# Mutating a minibinder against a GAF domain-containing protein

The target is a GAF domain-containing protein from Pseudomonadota.

Target sequence: MHVAATPDNEAARLAALYELLILDTPPEERFDRIAQFAAAEFDMPIVLVTLVDADRQWFKARVGMPVCETGRDVSFCAHAILRDEIMVVDDALHDPRFADNPLVTGAPHIRFYAGAPLALPSGPRLGSLCLIDRRPRTLDAVELAILGTLRDLALMELTNTVEHADG

Starting binder sequence: MSERERKALKLIRNVIRMAEGGLLTEEKAEELLELVAEEYKDVPGLEDKVEEAKRVVEEIARR

Folding the sequences together gives this model.
């Protein structure tokens, strides 16, 4: 198992995350509706809005995941926040970073992962909107654009202190 | 129906569902539909289905 590298500006990244006052807050419809729609849209059993803390990953929204956090060392999202691009792992068993990861070899038995980073306009990447399946998958350019659009909606909710109902 | 055509039609339906669910502006939905047309330009007749889907998105937005 490869533990993800520490991002270049980790202290600033964590400060930005903590300023949101989002960690350990109750579930909220504004995030849950995004995760639920993504699960239906992509026919994915697991969808998470994940925030990467100092030593854990914490799930602001979760579909198909019975726990609200895990350690950071096992996190796929801890790898995804290292770059701006959507990270796609078509089959975790064929990826040397993840093939022996406890979340692959044990429950939830991850095979596919796609994580779109939640990058603030100021730069720090706080987590990801991610799609997870127990079977190998691929995403085309349209599917990546849809995931990125849903990620942008989740990011707007994270940076918004007042819920806006313009719809 | 080819696998590519089936996939393209599914993606069009999914964009319409996002718009119905209030997850997209009309502008963003039309942008995604144009991307389907470009990505699947080898599928005969798909441009007509994309234009029909744009009209559906416009109708949803007028509500």
């Amino acid at each position: 198992m490869h533990v993800a590298a520490t991002p270049d500006n980790e202290a600033a990244r964590l400060a930005a995350l903590y300023e949101l006052l989002i960690l350990d807050t109750p579930p909220e419809e504004r995030f849950d509706r995004i995760a639920q729609f993504a699960a239906a849209e992509f026919d994915m059993p697991i969808v998470l809005v994940t925030l990467v803390d100092a030593d854990r990953q914490w799930f602001k929204a979760r579909v198909g995941m019975p726990v609200c956090e895990t350690g950071r060392d096992v996190s796929f999202c801890a790898h995804a926040i290292l770059r701006d691009e959507i990270m796609v792992v078509d089959d975790a068993l064929h990826d040397p970073r993840f093939a022996d990861n406890p979340l692959v070899t044990g429950a939830p038995h991850i095979r596919f992962y796609a994580g779109a980073p939640l990058a603030l306009p100021s730069g720090p990447r706080l987590g990801s909107l991610c799609l997870i399946d127990r079977r190998p998958r691929t995403l085309d350019a349209v599917e990546l654009a849809i995931l990125g659009t849903l990620r942008d909606l989740a990011l707007m909710e994270l940076t918004n202190t007042v819920e806006h109902a313009d719809g | 129906m080819s696998e590519r055509e089936r996939k393209a039609l599914k993606l069009i339906r999914n964009v319409i569902r996002m718009a119905e669910g209030g997850l997209l502006t009309e502008e963003k939905a039309e942008e995604l539909l144009e991307l389907v047309a470009e990505e699947y330009k080898d599928v005969p007749g798909l441009e007509d289905k994309v234009e029909e889907a744009k009209r559906v998105v416009e109708e949803i937005a007028r509500r």

Every structure and outcome here is a computer prediction, not a measurement.

## Trial 1

Q: Binder Arg17 rests against target Phe37, and binder Leu23, in the loop after helix 1, touches target Phe37 and Leu153. Evaluate Arg17Lys with Leu23Phe: better binder, worse binder, or equivalent?

A: A better binder, by prediction, and both mutations are kept. Lys17 stays on Phe37 and adds a salt bridge to target Glu41, while Phe23 also reaches target Arg33 and Ile34. Binder Asn14 loses a hydrogen bond to the Glu41 backbone. The charge pair, the larger ring or both could explain the gain.

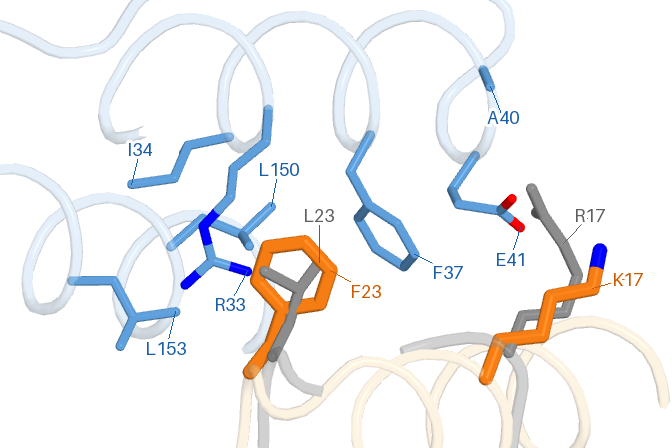
Leu23Phe and Arg17Lys, with old side chains gray, new ones orange, and target residues including Phe37, Glu41 and Leu153 blue. The close-ups each come from a single predicted structure, whose polar contacts are dashed; only those that persist from model to model count as bonds in the text.

## Trial 2

Q: Binder Phe23 now lies against target Arg33, Ile34, Phe37 and Leu153. Does Phe23Ile help or hurt?

A: It hurts predicted binding, so Phe23 stays. Isoleucine reaches only Phe37 and Leu153, and binder Lys17 slips off Phe37. A short, branched side chain may fit this largely hydrophobic patch less well.

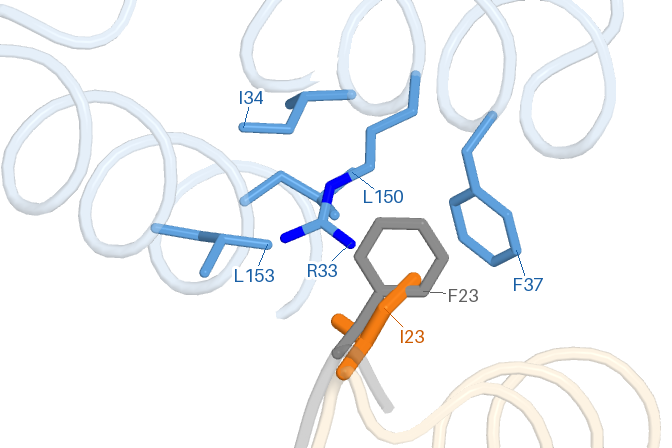
Phe23Ile beside target Arg33, Ile34, Phe37, Leu150 and Leu153.

## Trial 3

Q: Binder Gly21, late in helix 1, only grazes target Arg33. What does Gly21Ile do to affinity for the target?

A: It raises predicted affinity and joins the best design so far. Ile21 settles against target Phe37, and binder Phe23 gains contact with target Leu150. Glycine has no side chain, so isoleucine probably helps by covering more of the Phe37 ring.

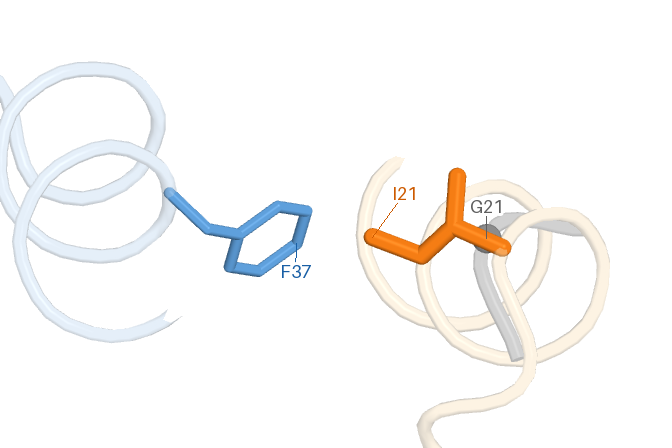
Gly21Ile beside target Phe37.

## Trial 4

Q: Binder Lys17, in helix 1, touches target Phe37 and pairs with target Glu41. Would Lys17Val hurt how this binder sticks to the target?

A: Yes, it's predicted to hurt, and Lys17 remains. Valine still meets Phe37 but has no positive charge to offer Glu41, so the missing salt bridge is the likely cause.

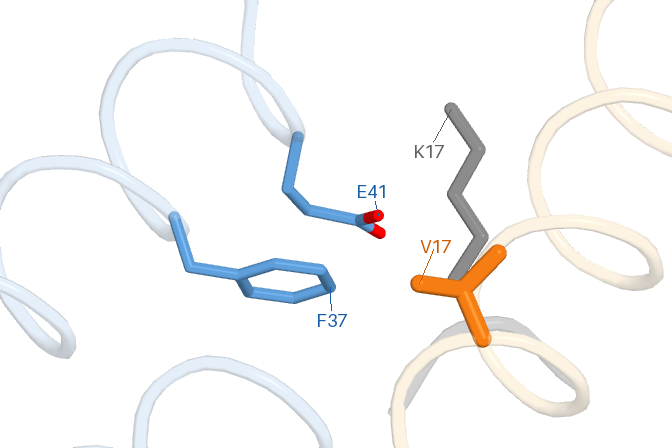
Lys17Val with target Phe37 and Glu41.

## Trial 5

Q: Binder Met18, in helix 1, nestles among target Phe37, Ile146, Thr149 and Leu150, and binder Lys28, in helix 2, touches Thr149. Does Met18Leu with Lys28Leu cost us anything in binding?

A: Yes, the predicted loss is large, and neither is kept. Leu18 retains only Phe37, Leu28 hardly reaches Thr149, and binder Leu32 loses Ile146. Branched leucine may be unable to follow methionine's flexible path between the target helices, though this trial cannot separate the two mutations.

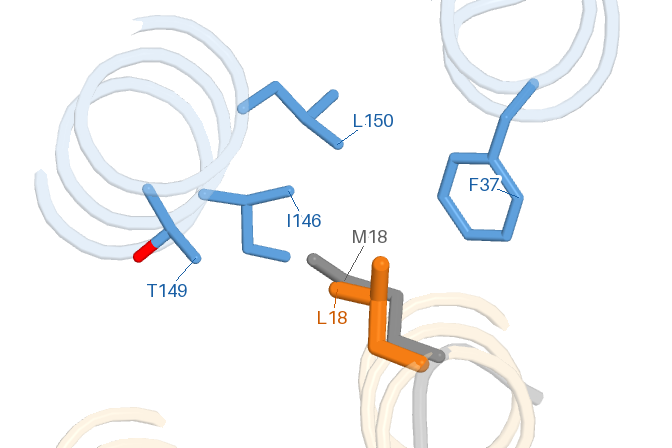
Met18Leu with target Phe37, Ile146, Thr149 and Leu150.

## Trial 6

Q: Binder Glu38, in helix 2, has no lasting contact with the target. Is the Glu38Arg variant likely to gain or lose affinity?

A: Likely neither; predicted affinity holds, and Glu38 stays. Arginine finds no regular partner either, which probably explains why reversing the charge matters little. Binder Glu39 stops leaning on target Asp140 at no evident cost.

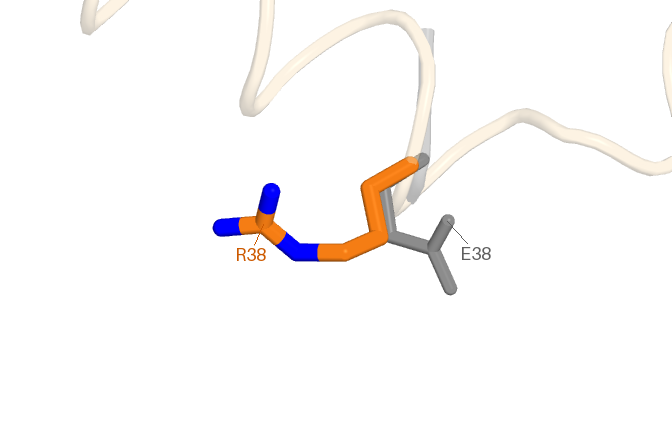
Glu38Arg, with no target residue near enough to draw.

## Trial 7

Q: Binder Lys7, in helix 1, forms salt bridges with target Asp140 and Glu143, while binder Phe23 touches target Arg33, Ile34, Phe37, Leu150 and Leu153. Evaluate Lys7Arg with Phe23Leu: better binder, worse binder, or equivalent?

A: A far worse binder is predicted, and both are dropped. Arg7 keeps the salt bridges but no longer lies snugly against Glu143, and Leu23 touches only Phe37 and Leu153. Poorer packing at either site could be responsible.

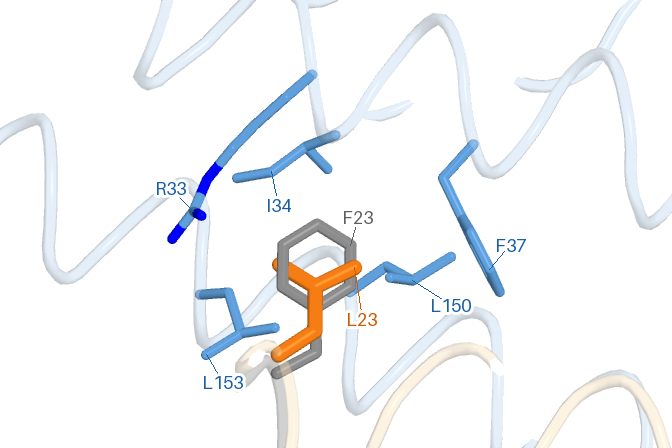
Phe23Leu among target Arg33, Ile34, Phe37, Leu150 and Leu153.

## Trial 8

Q: Binder Asn14, in helix 1, leans on target Glu41. Does Asn14Thr help or hurt?

A: It helps predicted binding and is carried forward. Thr14 keeps that contact, hydrogen-bonds to Glu41 and also touches target Phe37, although binder Leu32 loses target Ile146. Threonine seems suited to this boundary, offering a hydroxyl to the acid and a methyl to the ring.

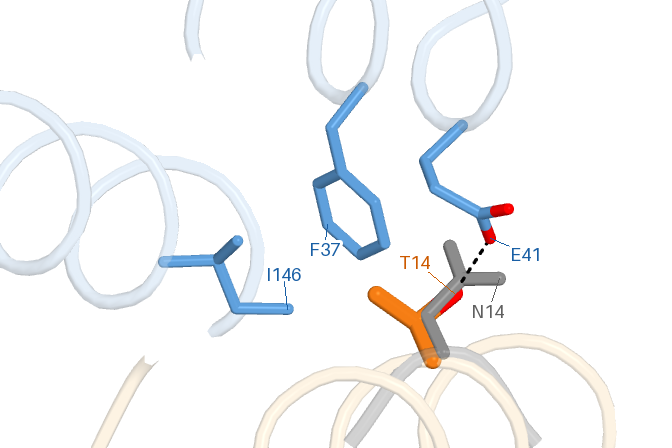
Asn14Thr with target Phe37, Glu41 and Ile146.

## Trial 9

Q: Binder Met18 contacts target Phe37, Ile146, Thr149 and Leu150. Binder Glu39, in helix 2, touches target Val142 and the similarly charged Asp140. What does Met18Asp with Glu39Lys do to affinity?

A: It sharply reduces predicted affinity, and both are discarded. The binder can no longer be placed reliably on the target, so there are no new contacts to read. Burying aspartate's charge among hydrophobic residues is a plausible cause, but neither mutation is tested alone.

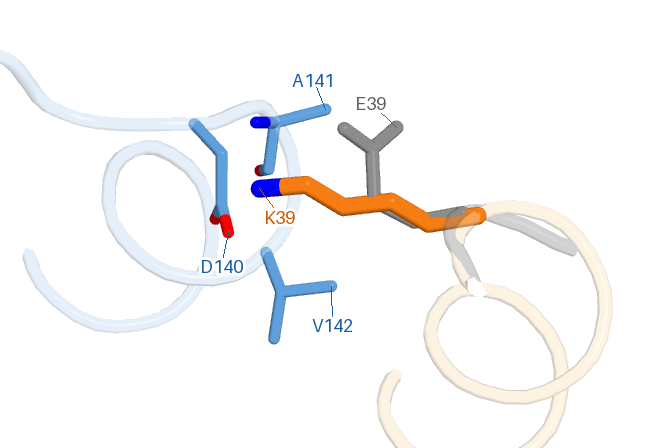
Glu39Lys, with the variant laid onto the earlier design's pose, near target Asp140, Ala141 and Val142.

## Trial 10

Q: Binder Phe23 spans target Arg33, Ile34, Phe37, Leu150 and Leu153. Would Phe23Tyr hurt how this binder sticks?

A: No, the prediction shows no real effect, and Phe23 is retained. Tyrosine keeps Phe37, Leu150 and Leu153, while binder Lys28 leaves target Thr149. The ring apparently covers enough of the patch without touching Arg33 or Ile34.

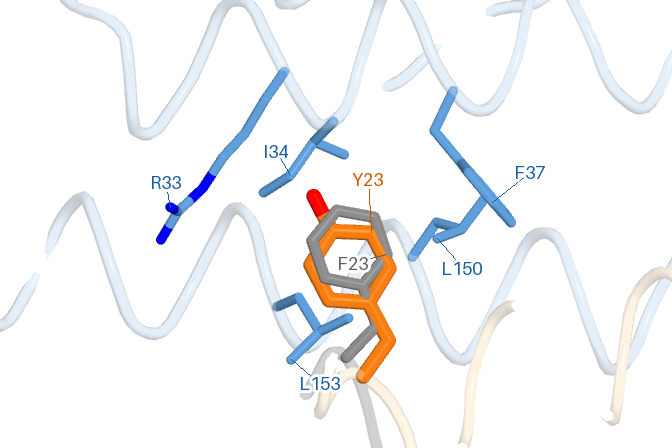
Phe23Tyr with target Arg33, Ile34, Phe37, Leu150 and Leu153.

## Trial 11

Q: Binder Ile21 rests on target Phe37, and binder Glu39 on target Asp140 and Val142. Does Ile21Leu with Glu39Phe cost us anything in binding?

A: No cost; predicted binding holds, though neither is adopted. Leu21 still meets Phe37, and Phe39 adds target Ala141 while removing a negative charge beside Asp140. Binder Thr14 gains target Ile146 and binder Tyr40 gains Val142, but binder Phe23 loses target Ile34. These changes may be minor or may cancel out.

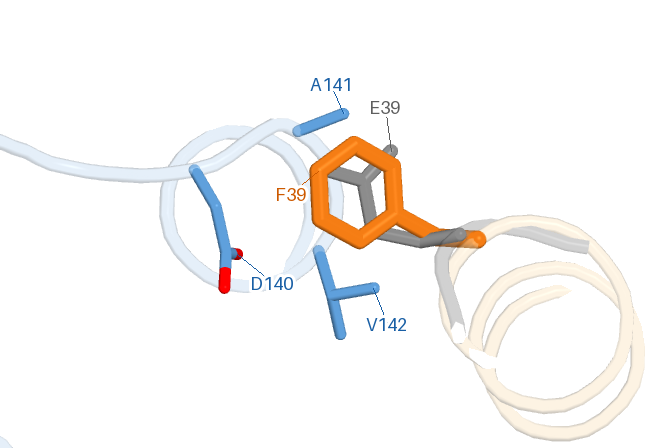
Glu39Phe beside target Asp140, Ala141 and Val142.

## Trial 12

Q: Binder Lys28 lies against target Thr149. Assess whether the Lys28Glu variant is likely to gain or lose affinity.

A: Likely neither; modelled affinity holds, and Lys28 stays. Glutamate makes no consistent contact, suggesting that this link to Thr149 is dispensable. That points toward Met18Leu as the trouble in trial 5, without proving it.

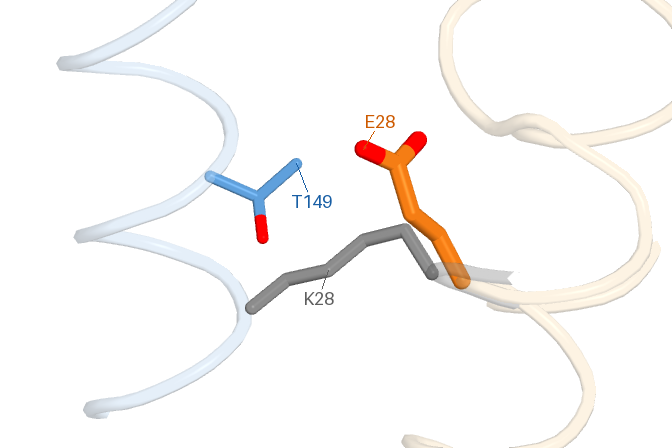
Lys28Glu near target Thr149.

## Trial 13

Q: Binder Thr14 touches target Phe37 and hydrogen-bonds to target Glu41, while binder Phe23 covers target Arg33, Ile34, Phe37, Leu150 and Leu153. Evaluate Thr14Ala with Phe23Arg: better binder, worse binder, or equivalent?

A: A worse binder in the prediction, so both are set aside. Ala14 still touches Glu41 but loses the hydrogen bond and Phe37. Arg23 keeps Leu153 and forms a salt bridge with target Glu157, yet sits near positively charged Arg33. The new bridge seemingly cannot offset the combined losses and repulsion.

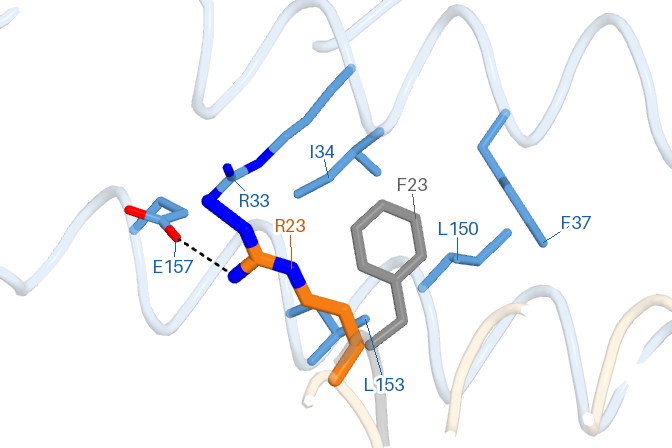
Phe23Arg with target residues including Arg33, Phe37, Leu153 and Glu157.

## Trial 14

Q: Binder Glu39 touches target Val142 and holds its negative charge near target Asp140. Does Glu39Arg help or hurt?

A: Neither, as computed, so Glu39 remains. Arginine keeps Val142 but forms no salt bridge with Asp140. Binder Thr14 gains target Ile146, and binder Tyr40 loses its packing against Asp140. The apparent charge conflict probably costs little, perhaps because water screens it.

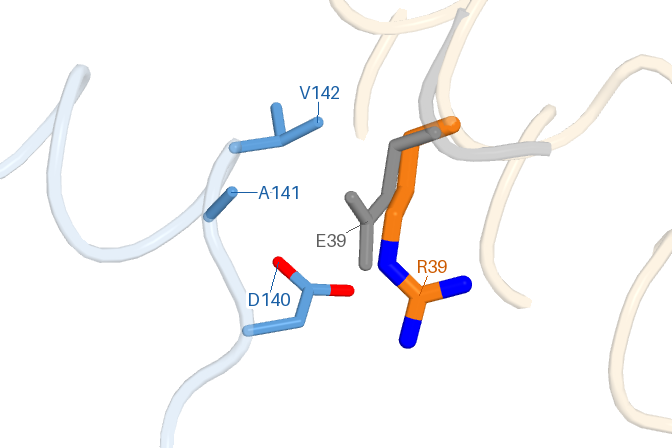
Glu39Arg beside target Asp140, Ala141 and Val142.

## Trial 15

Q: Binder Thr14 meets target Phe37 and Glu41, and binder Phe23 occupies the patch around target Phe37, Leu150 and Leu153. What does Thr14Ile with Phe23Pro do to affinity?

A: It reduces predicted affinity, leaving the best design so far unchanged. Ile14 adds target Ile146 but gives up the hydrogen bond to Glu41, and Pro23 touches only Leu153. Binder Leu32 picks up target Thr149. The missing bond, the uncovered patch or proline's constraint on the loop could each contribute.

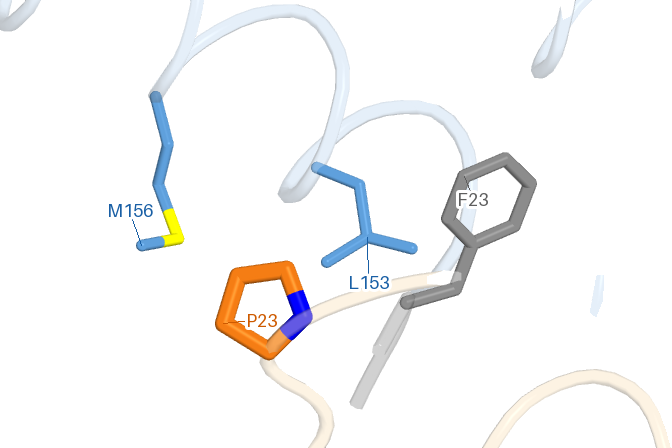
Phe23Pro, with the old binder laid onto the new pose, near target Leu153 and Met156.

## Trial 16

Q: Binder Glu39 sits against target Asp140 and Val142. Would Glu39Ala hurt how this binder sticks?

A: No, no real effect is predicted, and Glu39 is kept. Alanine sheds the charge and only brushes Val142. Together with the arginine result, this suggests that position 39 contributes little despite touching the target.

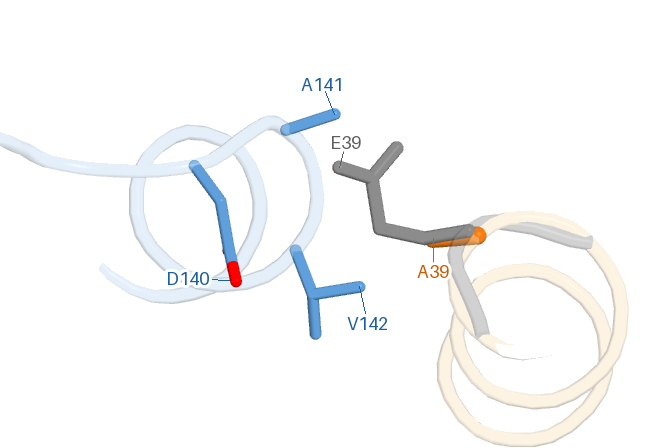
Glu39Ala with target Asp140, Ala141 and Val142.

## Trial 17

Q: Binder Phe23 contacts target Arg33, Ile34, Phe37, Leu150 and Leu153. Does Phe23Met cost us anything in binding?

A: No cost; predicted binding holds, and Phe23 stays. Methionine touches only Phe37 and Leu153, just as the poorer isoleucine does, so the contacts alone do not explain the difference. Its longer, flexible chain may mould to them more closely.

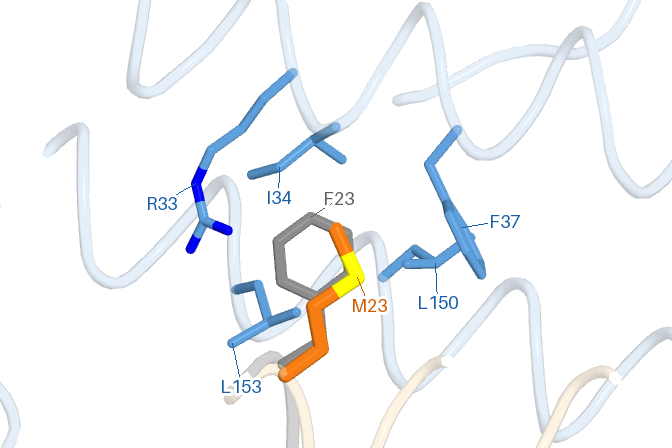
Phe23Met among target Arg33, Ile34, Phe37, Leu150 and Leu153.

## The final design

The best design overall carries Asn14Thr, Arg17Lys, Gly21Ile and Leu23Phe. It is predicted to bind far better than the starting design, and its interface is modelled with confidence.

Final binder sequence: MSERERKALKLIRTVIKMAEIGFLTEEKAEELLELVAEEYKDVPGLEDKVEEAKRVVEEIARR

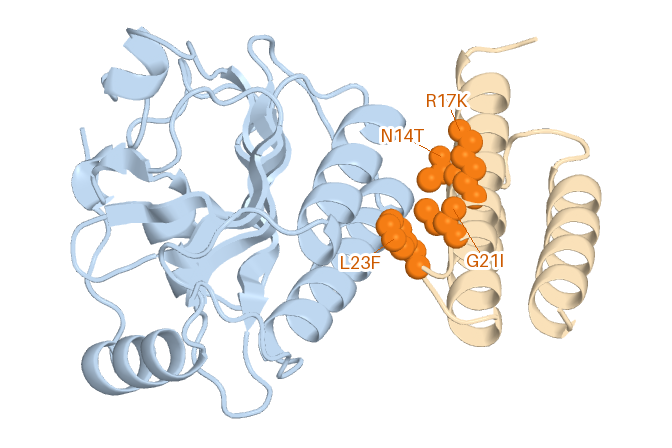
The whole final complex, with the target pale blue, the binder pale orange and the side chains that differ from the start as orange spheres.

## What this target wants from a binder

The predictions favor hydrophobic cover over target Phe37 and the neighboring Ile146, Leu150 and Leu153. Binder Met18 sits at the center, and both variants replacing it fare far worse, although each carries a second mutation. Binder position 21 favors isoleucine over glycine, with leucine apparently tolerated. Position 23 favors an aromatic or long, flexible hydrophobic side chain: phenylalanine, tyrosine or methionine.

Beside this patch, they favor polar partners for target Glu41, namely a hydrogen bond from binder Thr14 and a salt bridge from binder Lys17. Binder Lys7 pairs with target Asp140 and Glu143, and binder Leu11, Leu35 and Val36 surround target Val142, though no trial isolates their contributions. Binder positions 28, 38 and 39 all tolerate a charge reversal.

The predictions argue against valine at binder position 17 and isoleucine at 23. Paired mutations also cast doubt on leucine or aspartate at 18, on leucine, arginine or proline at 23, on arginine at 7, and on removing the hydroxyl at 14.